# Side-chain changes in a nanobody designed against archaeal ribonuclease P protein component 2

The binder, a nanobody of 116 residues, covered a surface of strands and adjoining loops on archaeal ribonuclease P protein component 2. There, isoleucine and leucine side chains lay alongside charged and polar ones. All structures and outcomes were computed by prediction, and none was measured.

Target sequence: MKKLPPALRKRKRYIAFEIIAIKKINSKDLIVAIRESLLSLFGDYFSADAEIWLEYFNGRQGILRCNHTALNKVKIALTLVGKVKDCKVIPLILGVSGTIKKCKRKYLRGVGNASSSNRI

Starting binder sequence: EVQLQASGGGLVQAGGSLRLSCAASRSLYDFRSMGWYRQAPGKQRELVASIHILDITMYPDSVKGRFAISRDNAENTVYLQMNSLKPEDTAVYYCNTEDYGAEDFWGQGTQVTVSS

Predicted starting complex, target first:
Amino acid sequence: MKKLPPALRKRKRYIAFEIIAIKKINSKDLIVAIRESLLSLFGDYFSADAEIWLEYFNGRQGILRCNHTALNKVKIALTLVGKVKDCKVIPLILGVSGTIKKCKRKYLRGVGNASSSNRI
Amino acid sequence: EVQLQASGGGLVQAGGSLRLSCAASRSLYDFRSMGWYRQAPGKQRELVASIHILDITMYPDSVKGRFAISRDNAENTVYLQMNSLKPEDTAVYYCNTEDYGAEDFWGQGTQVTVSS
Repeated sequence: MKKLPPALRKRKRYIAFEIIAIKKINSKDLIVAIRESLLSLFGDYFSADAEIWLEYFNGRQGILRCNHTALNKVKIALTLVGKVKDCKVIPLILGVSGTIKKCKRKYLRGVGNASSSNRI
Repeated sequence: EVQLQASGGGLVQAGGSLRLSCAASRSLYDFRSMGWYRQAPGKQRELVASIHILDITMYPDSVKGRFAISRDNAENTVYLQMNSLKPEDTAVYYCNTEDYGAEDFWGQGTQVTVSS
């Protein structure tokens, strides 16, 4: 598919989040749990259409991408993840932005990347 | 540099209590979370309590209801209250802090020995 008209193109949103748990969480296990939550709440079609992608995750904090039309449902699905494999988790939404850069700068203080942790 | 000074360990009989303290050289607000780990001889280090900067606490089932983590931000100190101690709680206890970049800082251990 080449270019769609602007009104039909899906824009991305980036959800900064944190996972509170007794241990750091594996990123593959986390994205599986999020997809299962989406599926359970909203079905196969929406889950595929949301186009979620884990852009960044260090075991504690991360950035989840989705289509802008799916933002509210993806936030709900993420918030309702109660465990990842056998580990109890508490997900927290830290903020939402239209770019990864703004998402890291505003919401992932001290996490974005080691080279930008207040060093020039 | 982050320095963590753990204290309060000792010998106690089963059923007894101890309170561990961990004094940090920096403000506790610099850390995403703080916690206590333990390591018994021949075993891997395991978390026994954590406290998030938002005061959400977490415990493994092995200590839940018996151990309580808390903090005093004015004193830059994290505490572990250990009640109803059992011989299997015998270990070296380490305090830990984790910054927002997920970097861990460790104190030296304090020995806790629970006699039967």

Residues were numbered sequentially along each chain, without an antibody numbering scheme. In the starting model, binder Arg32 in CDR1 formed a salt bridge with target Glu18 and lay against the like-charged target Arg60. In CDR2, His52 hydrogen-bonded to target Glu18, while Ile56 and Met58 joined framework Leu47 on the patch around target Ile20 and Ile22. CDR3 reached target Lys24, Arg60, Arg109 and Gly110. Each trial mutated the binder and was compared with the incumbent, the best design up to that point.

## 1. Leu54→Pro and Tyr100→Phe

The variant carrying Leu54→Pro and Tyr100→Phe was predicted to be far less able to bind the target. Leu54 in CDR2 had grazed target Leu92, and Tyr100 in CDR3 had rested on target Arg109 and Gly110. The variant could not be placed reliably, so its contacts were unknown. Proline restricts the backbone and phenylalanine lacks tyrosine's hydroxyl, and either change might have been responsible.

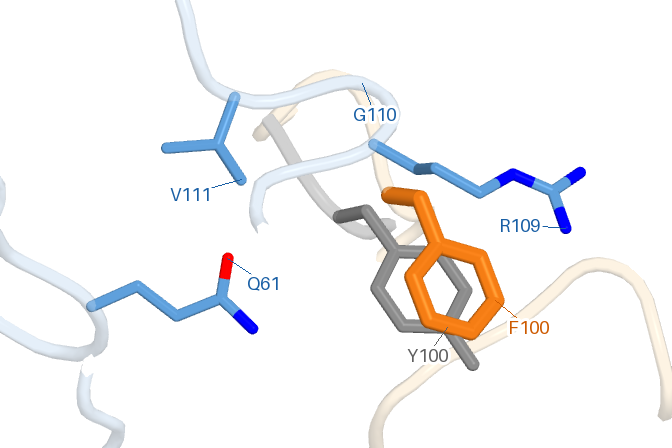
Tyr100→Phe, overlaid on the earlier pose near target Gln61, Arg109, Gly110 and Val111, with the old side chain gray, the new one orange and target residues blue. Dashes in these pictures mark polar contacts in a single prediction; the description keeps to bonds found in a majority of the models.

## 2. Met58→Phe

Met58→Phe greatly impaired predicted binding. The methionine had spread across target Ile20, Ala21, Ile22 and Ile90, whereas phenylalanine yielded no dependable pose. Both are hydrophobic, which suggested that shape mattered: a flexible chain can follow an uneven surface that a rigid ring may not fit.

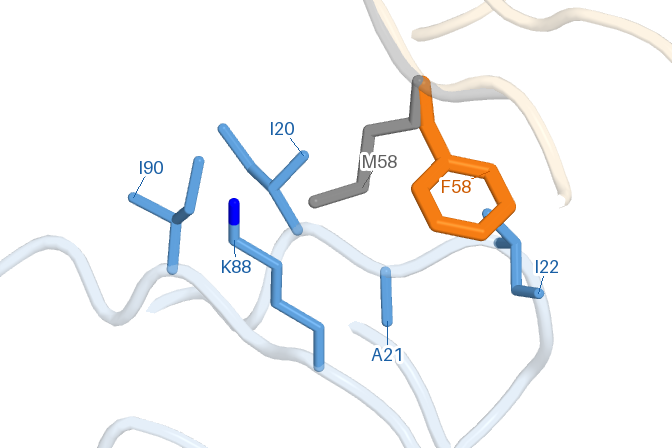
Met58→Phe, overlaid on the earlier pose near target Ile20, Ala21, Ile22 and Ile90.

## 3. Arg32→Tyr, Ile56→Leu and Met58→Val

When Arg32→Tyr, Ile56→Leu and Met58→Val were introduced into the incumbent, modelled binding declined sharply. The position of the variant on the target was uncertain. Tyrosine could not replace the salt bridge from Arg32 to target Glu18, leucine reshaped a side chain lying on target Ile20, and valine lacked methionine's reach. Their separate costs could not be distinguished.

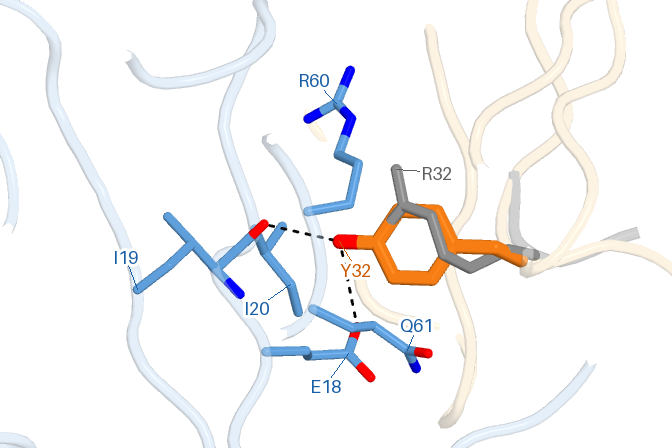
Arg32→Tyr beside target Glu18, Ile20, Arg60 and Gln61.

## 4. Tyr59→Val and Ala102→Ser

For Tyr59→Val with Ala102→Ser, the computed verdict on binding was unfavorable. Tyr59 in CDR2 had only brushed target Ile22, and Ala102 in CDR3 had hydrogen-bonded to target Lys24 through its backbone, which serine could in principle also do. No trustworthy pose emerged, and the old contacts did not explain the loss.

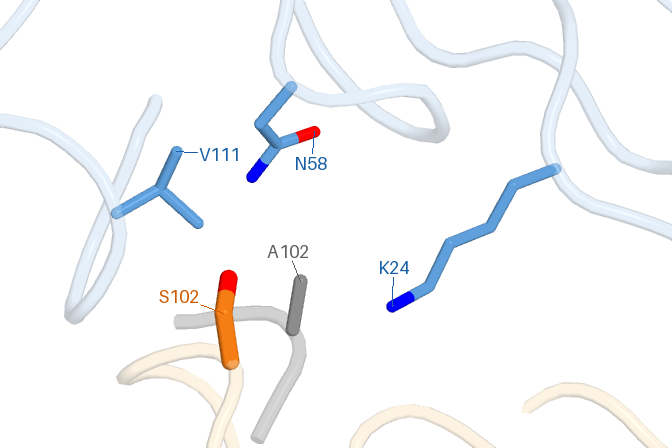
Ala102→Ser, overlaid on the earlier pose near target Lys24, Asn58 and Val111.

## 5. Tyr59→Arg and Glu98→Asp

The variant with Tyr59→Arg and Glu98→Asp was expected to be better able to bind the target. Arg59 remained marginal at target Ile22, while the shorter Asp98 in CDR3 kept the salt bridge to target Arg60 but no longer packed against it. The pose shifted, so that binder Asp99 paired with target Arg109 and Tyr100 lay against target Glu18 and hydrogen-bonded to it. Binder Met58 lost touch with target Ile22, and Arg32 drew away from target Arg60.

Relief of that repulsion between arginines, together with the new polar contacts, may have accounted for the gain. Neither mutation could be credited alone, and both entered the incumbent.

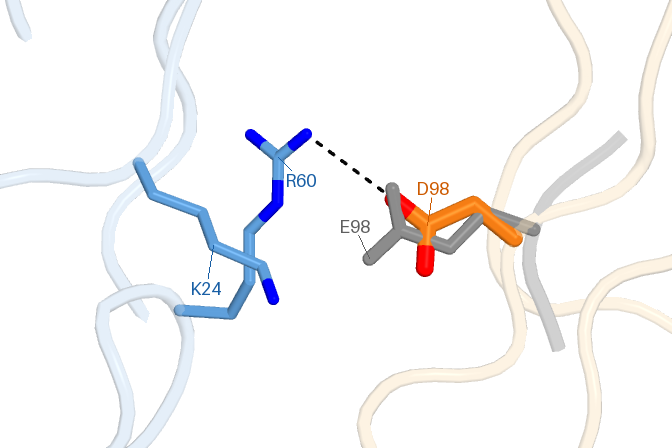
Glu98→Asp beside target Lys24 and Arg60.

## 6. Tyr100→Arg

Tyr100→Arg severely weakened predicted binding. Tyrosine had been hydrogen-bonded to target Glu18 and had also lain against target Arg60, Gln61 and Arg109. Arginine left the pose unresolved. Although it might have paired with the glutamate, it plausibly suffered from bringing a positive charge close to the target's arginines.

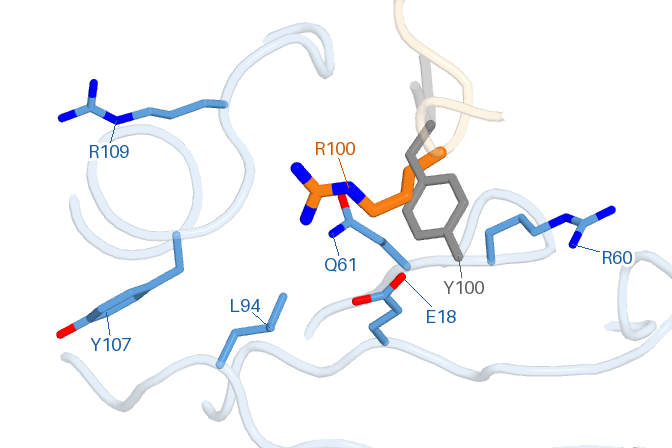
Tyr100→Arg among target Glu18, Arg60, Gln61 and Arg109.

## 7. Arg32→His, His52→Phe and Asp98→Glu

When Arg32→His, His52→Phe and Asp98→Glu were made together, computed binding fell steeply, and no convincing complex was obtained. Arg32 and His52 had both engaged target Glu18, but histidine is mostly uncharged and phenylalanine has no side-chain hydrogen-bond donor. Neglect of this carboxylate seemed a likelier cause than Glu98, which had bridged to target Arg60 in the starting design, although the trial did not separate them.

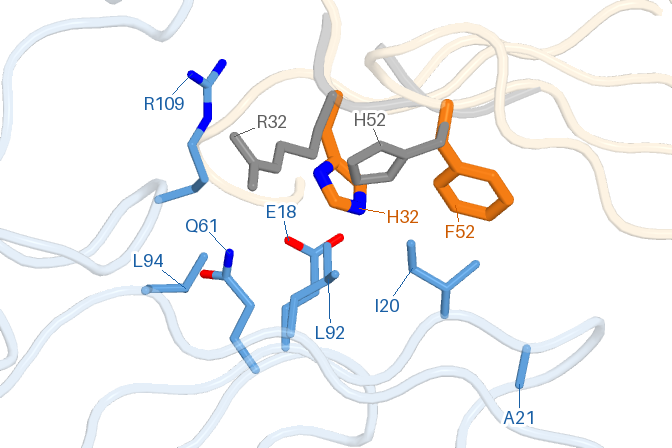
Arg32→His and His52→Phe, overlaid on the earlier pose near target Glu18, Ile20, Leu92 and Leu94.

## 8. Leu54→Thr, Arg59→Phe and Asp98→Ser

For Leu54→Thr, Arg59→Phe and Asp98→Ser, the predicted verdict on binding was favorable. Thr54 skimmed target Ile20 as well as Leu92, and Phe59 stayed at the fringe of target Ile22. Ser98 gave up the salt bridge to target Arg60 and found no stable partner, and binder Asp99 lost its bridge to target Arg109. Meanwhile, Met58 settled back onto target Ile22.

That restored packing may have helped, but the contacts explained the result only in part. The lost salt bridges were evidently dispensable in this setting, and all three mutations were carried forward.

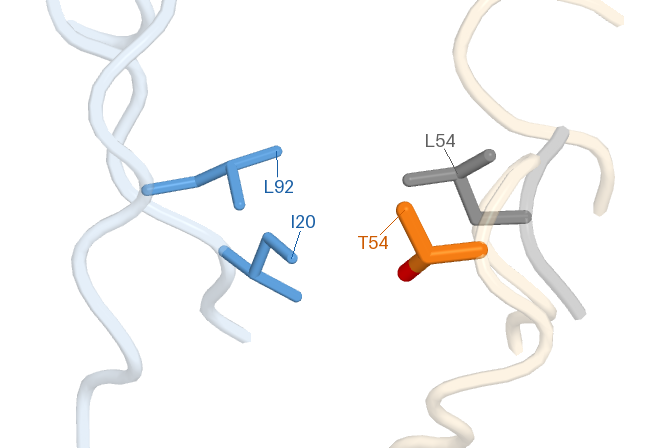
Leu54→Thr beside target Ile20 and Leu92.

## 9. Ile56→Thr

The Ile56→Thr variant was predicted to bind the target far less well. Isoleucine had nestled against target Ile20 and Ile90, and with threonine the binder had no credible placement. Threonine retains the branched shape but is smaller and carries a hydroxyl, so it probably made a poor partner for these hydrocarbon side chains.

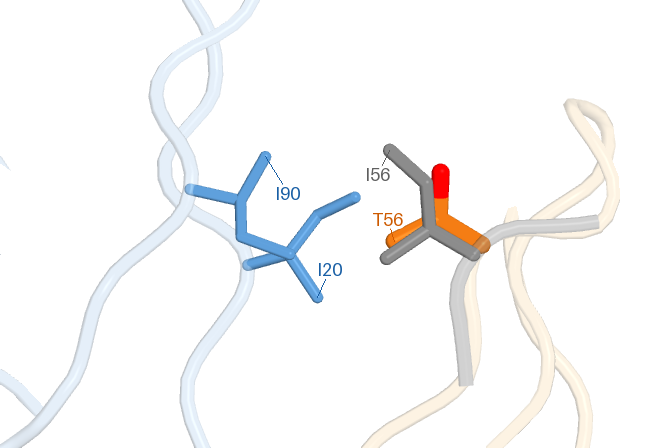
Ile56→Thr beside target Ile20 and Ile90.

## 10. Arg32→Glu, Asp99→Asn and Tyr100→Thr

Together, Arg32→Glu, Asp99→Asn and Tyr100→Thr greatly reduced modelled binding. In the incumbent, Arg32 had bridged to target Glu18, Asp99 had lightly touched target Gly110 and Arg119, and Tyr100 had leaned on target Gln61. The variant's pose was too uncertain to interpret. Placing a negative charge opposite target Glu18 was an obvious liability, though the CDR3 mutations may also have contributed.

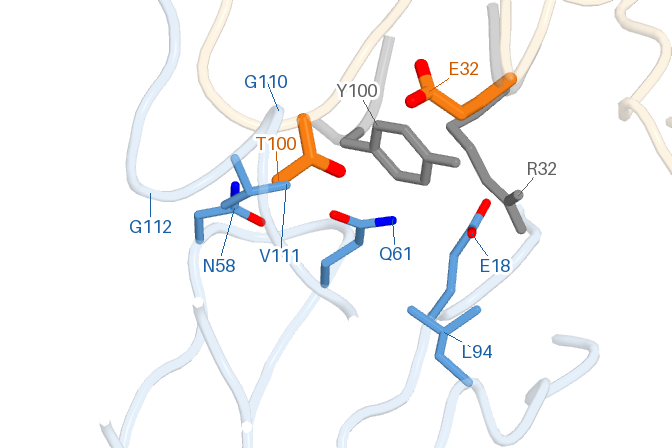
Tyr100→Thr and Arg32→Glu, overlaid on the earlier pose near target Glu18, Asn58, Gln61 and Val111.

## 11. Tyr100→Asn

When Tyr100→Asn was introduced into the incumbent, predicted binding improved. Where tyrosine had by now only packed on target Gln61, asparagine lay against both Gln61 and Glu18, hydrogen-bonded to Glu18, and made backbone hydrogen bonds with target Asn58 and Gln61. The pose shifted, giving target Arg60 a hydrogen bond from binder Ser98 and a salt bridge from Asp104.

The compact amide apparently let CDR3 seat itself in a way that satisfied the surrounding polar groups. This gain was attributable to a single mutation, which was retained.

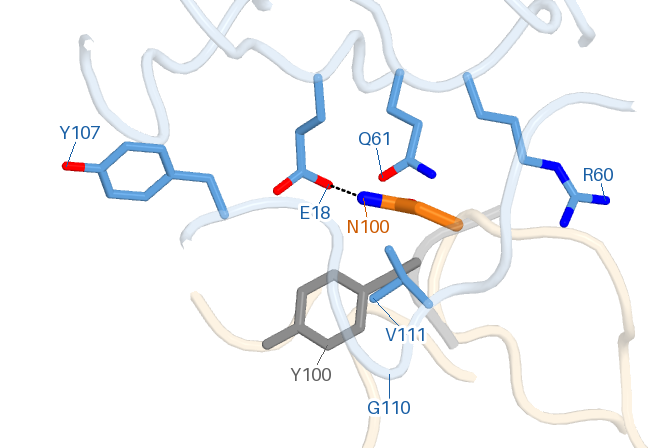
Tyr100→Asn among target Glu18, Arg60, Gln61 and Val111.

## 12. His52→Asn

For His52→Asn, the computed verdict on binding was strongly unfavorable. Histidine had hydrogen-bonded to target Glu18 while its ring lay against both Glu18 and Ile20. Asparagine, which gave no reliable pose, can also donate a hydrogen bond but has less reach and less surface. The site therefore seemed to need polarity and a ring together.

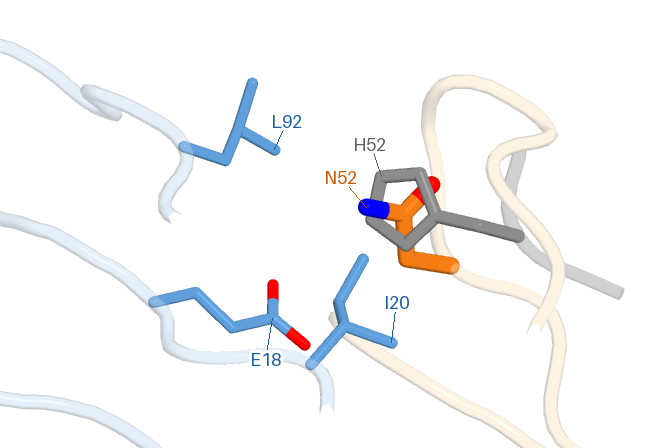
His52→Asn beside target Glu18, Ile20 and Leu92.

## 13. Thr54→Val and Asn100→His

The variant combining Thr54→Val and Asn100→His was expected to be much less able to bind the target. Val54 made the same glancing contacts as threonine. His100 kept the hydrogen bond to target Glu18 and the backbone bond to Asn58, but lost the backbone bond to Gln61 and pressed against target Arg60. In the shifted pose, binder Ser98 and Asp104 both released that arginine. The larger ring may have disturbed this network, though an effect of valine was not excluded.

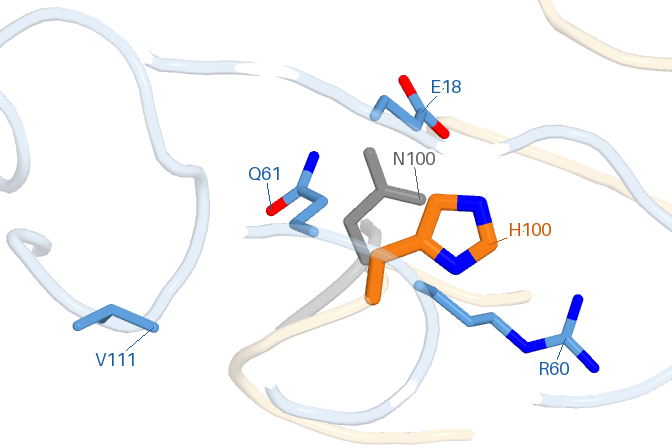
Asn100→His among target Glu18, Arg60, Gln61 and Val111.

## 14. Arg32→His

Arg32→His on its own greatly impaired predicted binding and left the binder without a well-defined position. Arginine had supplied the salt bridge to target Glu18, which a shorter, largely neutral histidine was unlikely to sustain. The result agreed with the earlier combinations that had placed tyrosine, histidine or glutamate here.

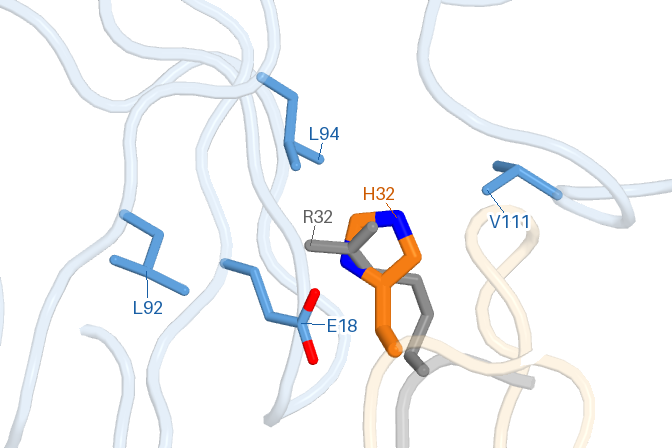
Arg32→His near target Glu18, Leu92, Leu94 and Val111.

## 15. Met58→Ile and Asn100→Lys

When Met58→Ile and Asn100→Lys were introduced, modelled binding dropped sharply and the pose moved. Ile58 still covered target Ile20 and Ile22 but no longer reached Ala21 or Ile90. Lys100 kept the backbone bond to target Gln61, abandoned Glu18 and Asn58, and lay against the like-charged target Arg109. Both the hydrophobic and the polar contacts had thinned, so neither mutation could be singled out.

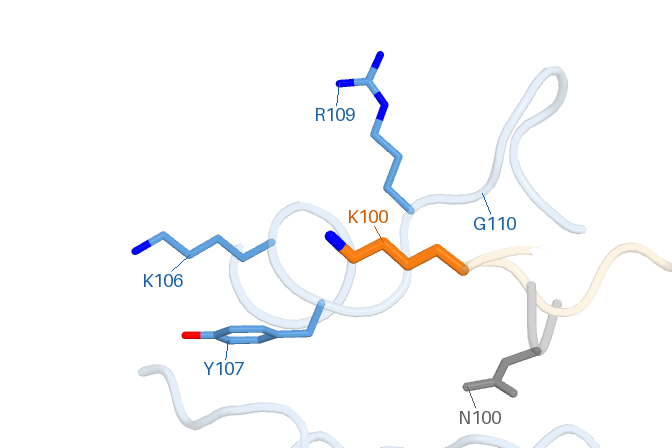
Asn100→Lys near target Lys106, Tyr107, Arg109 and Gly110, with the old binder overlaid on the new pose.

## 16. Asp99→Ser

For Asp99→Ser, the predicted verdict on binding was unfavorable. Aspartate had rested on target Val111, whereas serine merely grazed target Gly110. The pose shifted, and binder Ser98 lost its hydrogen bond to target Arg60. Having no salt bridge in the incumbent, Asp99 may have served chiefly to hold CDR3 in place.

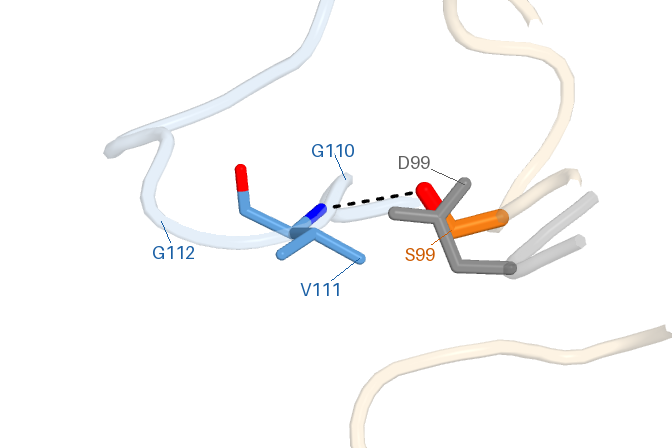
Asp99→Ser beside target Gly110, Val111 and Gly112.

## The final design and the preferences of the target

The best design was that of trial 11, which differed from the start by Leu54→Thr, Tyr59→Phe, Glu98→Ser and Tyr100→Asn. It was predicted to bind far better than the starting nanobody, and its interface was modelled with moderate confidence.

Final binder sequence: EVQLQASGGGLVQAGGSLRLSCAASRSLYDFRSMGWYRQAPGKQRELVASIHITDITMFPDSVKGRFAISRDNAENTVYLQMNSLKPEDTAVYYCNTSDNGAEDFWGQGTQVTVSS

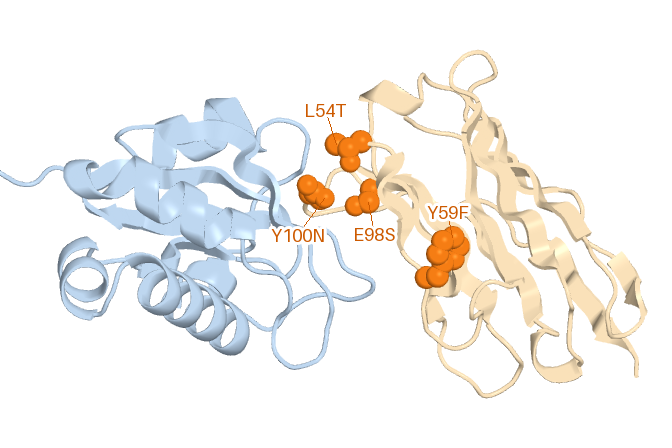
The whole final complex, with the target pale blue, the binder pale orange and the side chains that differ from the start as orange spheres.

The predictions favored a binder that surrounded target Glu18 with complementary side chains: a long, positive arginine at 32, a hydrogen-bonding histidine ring at 52 and a small, neutral asparagine at 100. On the patch formed by target Ile20, Ala21, Ile22 and Ile90, they favored isoleucine at binder position 56 and flexible methionine at 58, alongside the untested Leu47. In CDR3, Asp99 was preferred against target Val111, while Ser98 and the likewise untested Asp104 held target Arg60. Binder positions 54 and 59 were peripheral and accepted some variation, although neither was mutated alone.

The predictions argued against replacing Arg32 or His52, adding polarity at 56, or putting a rigid or branched side chain at 58. Position 100 was best kept compact and free of positive charge, given the target arginines nearby.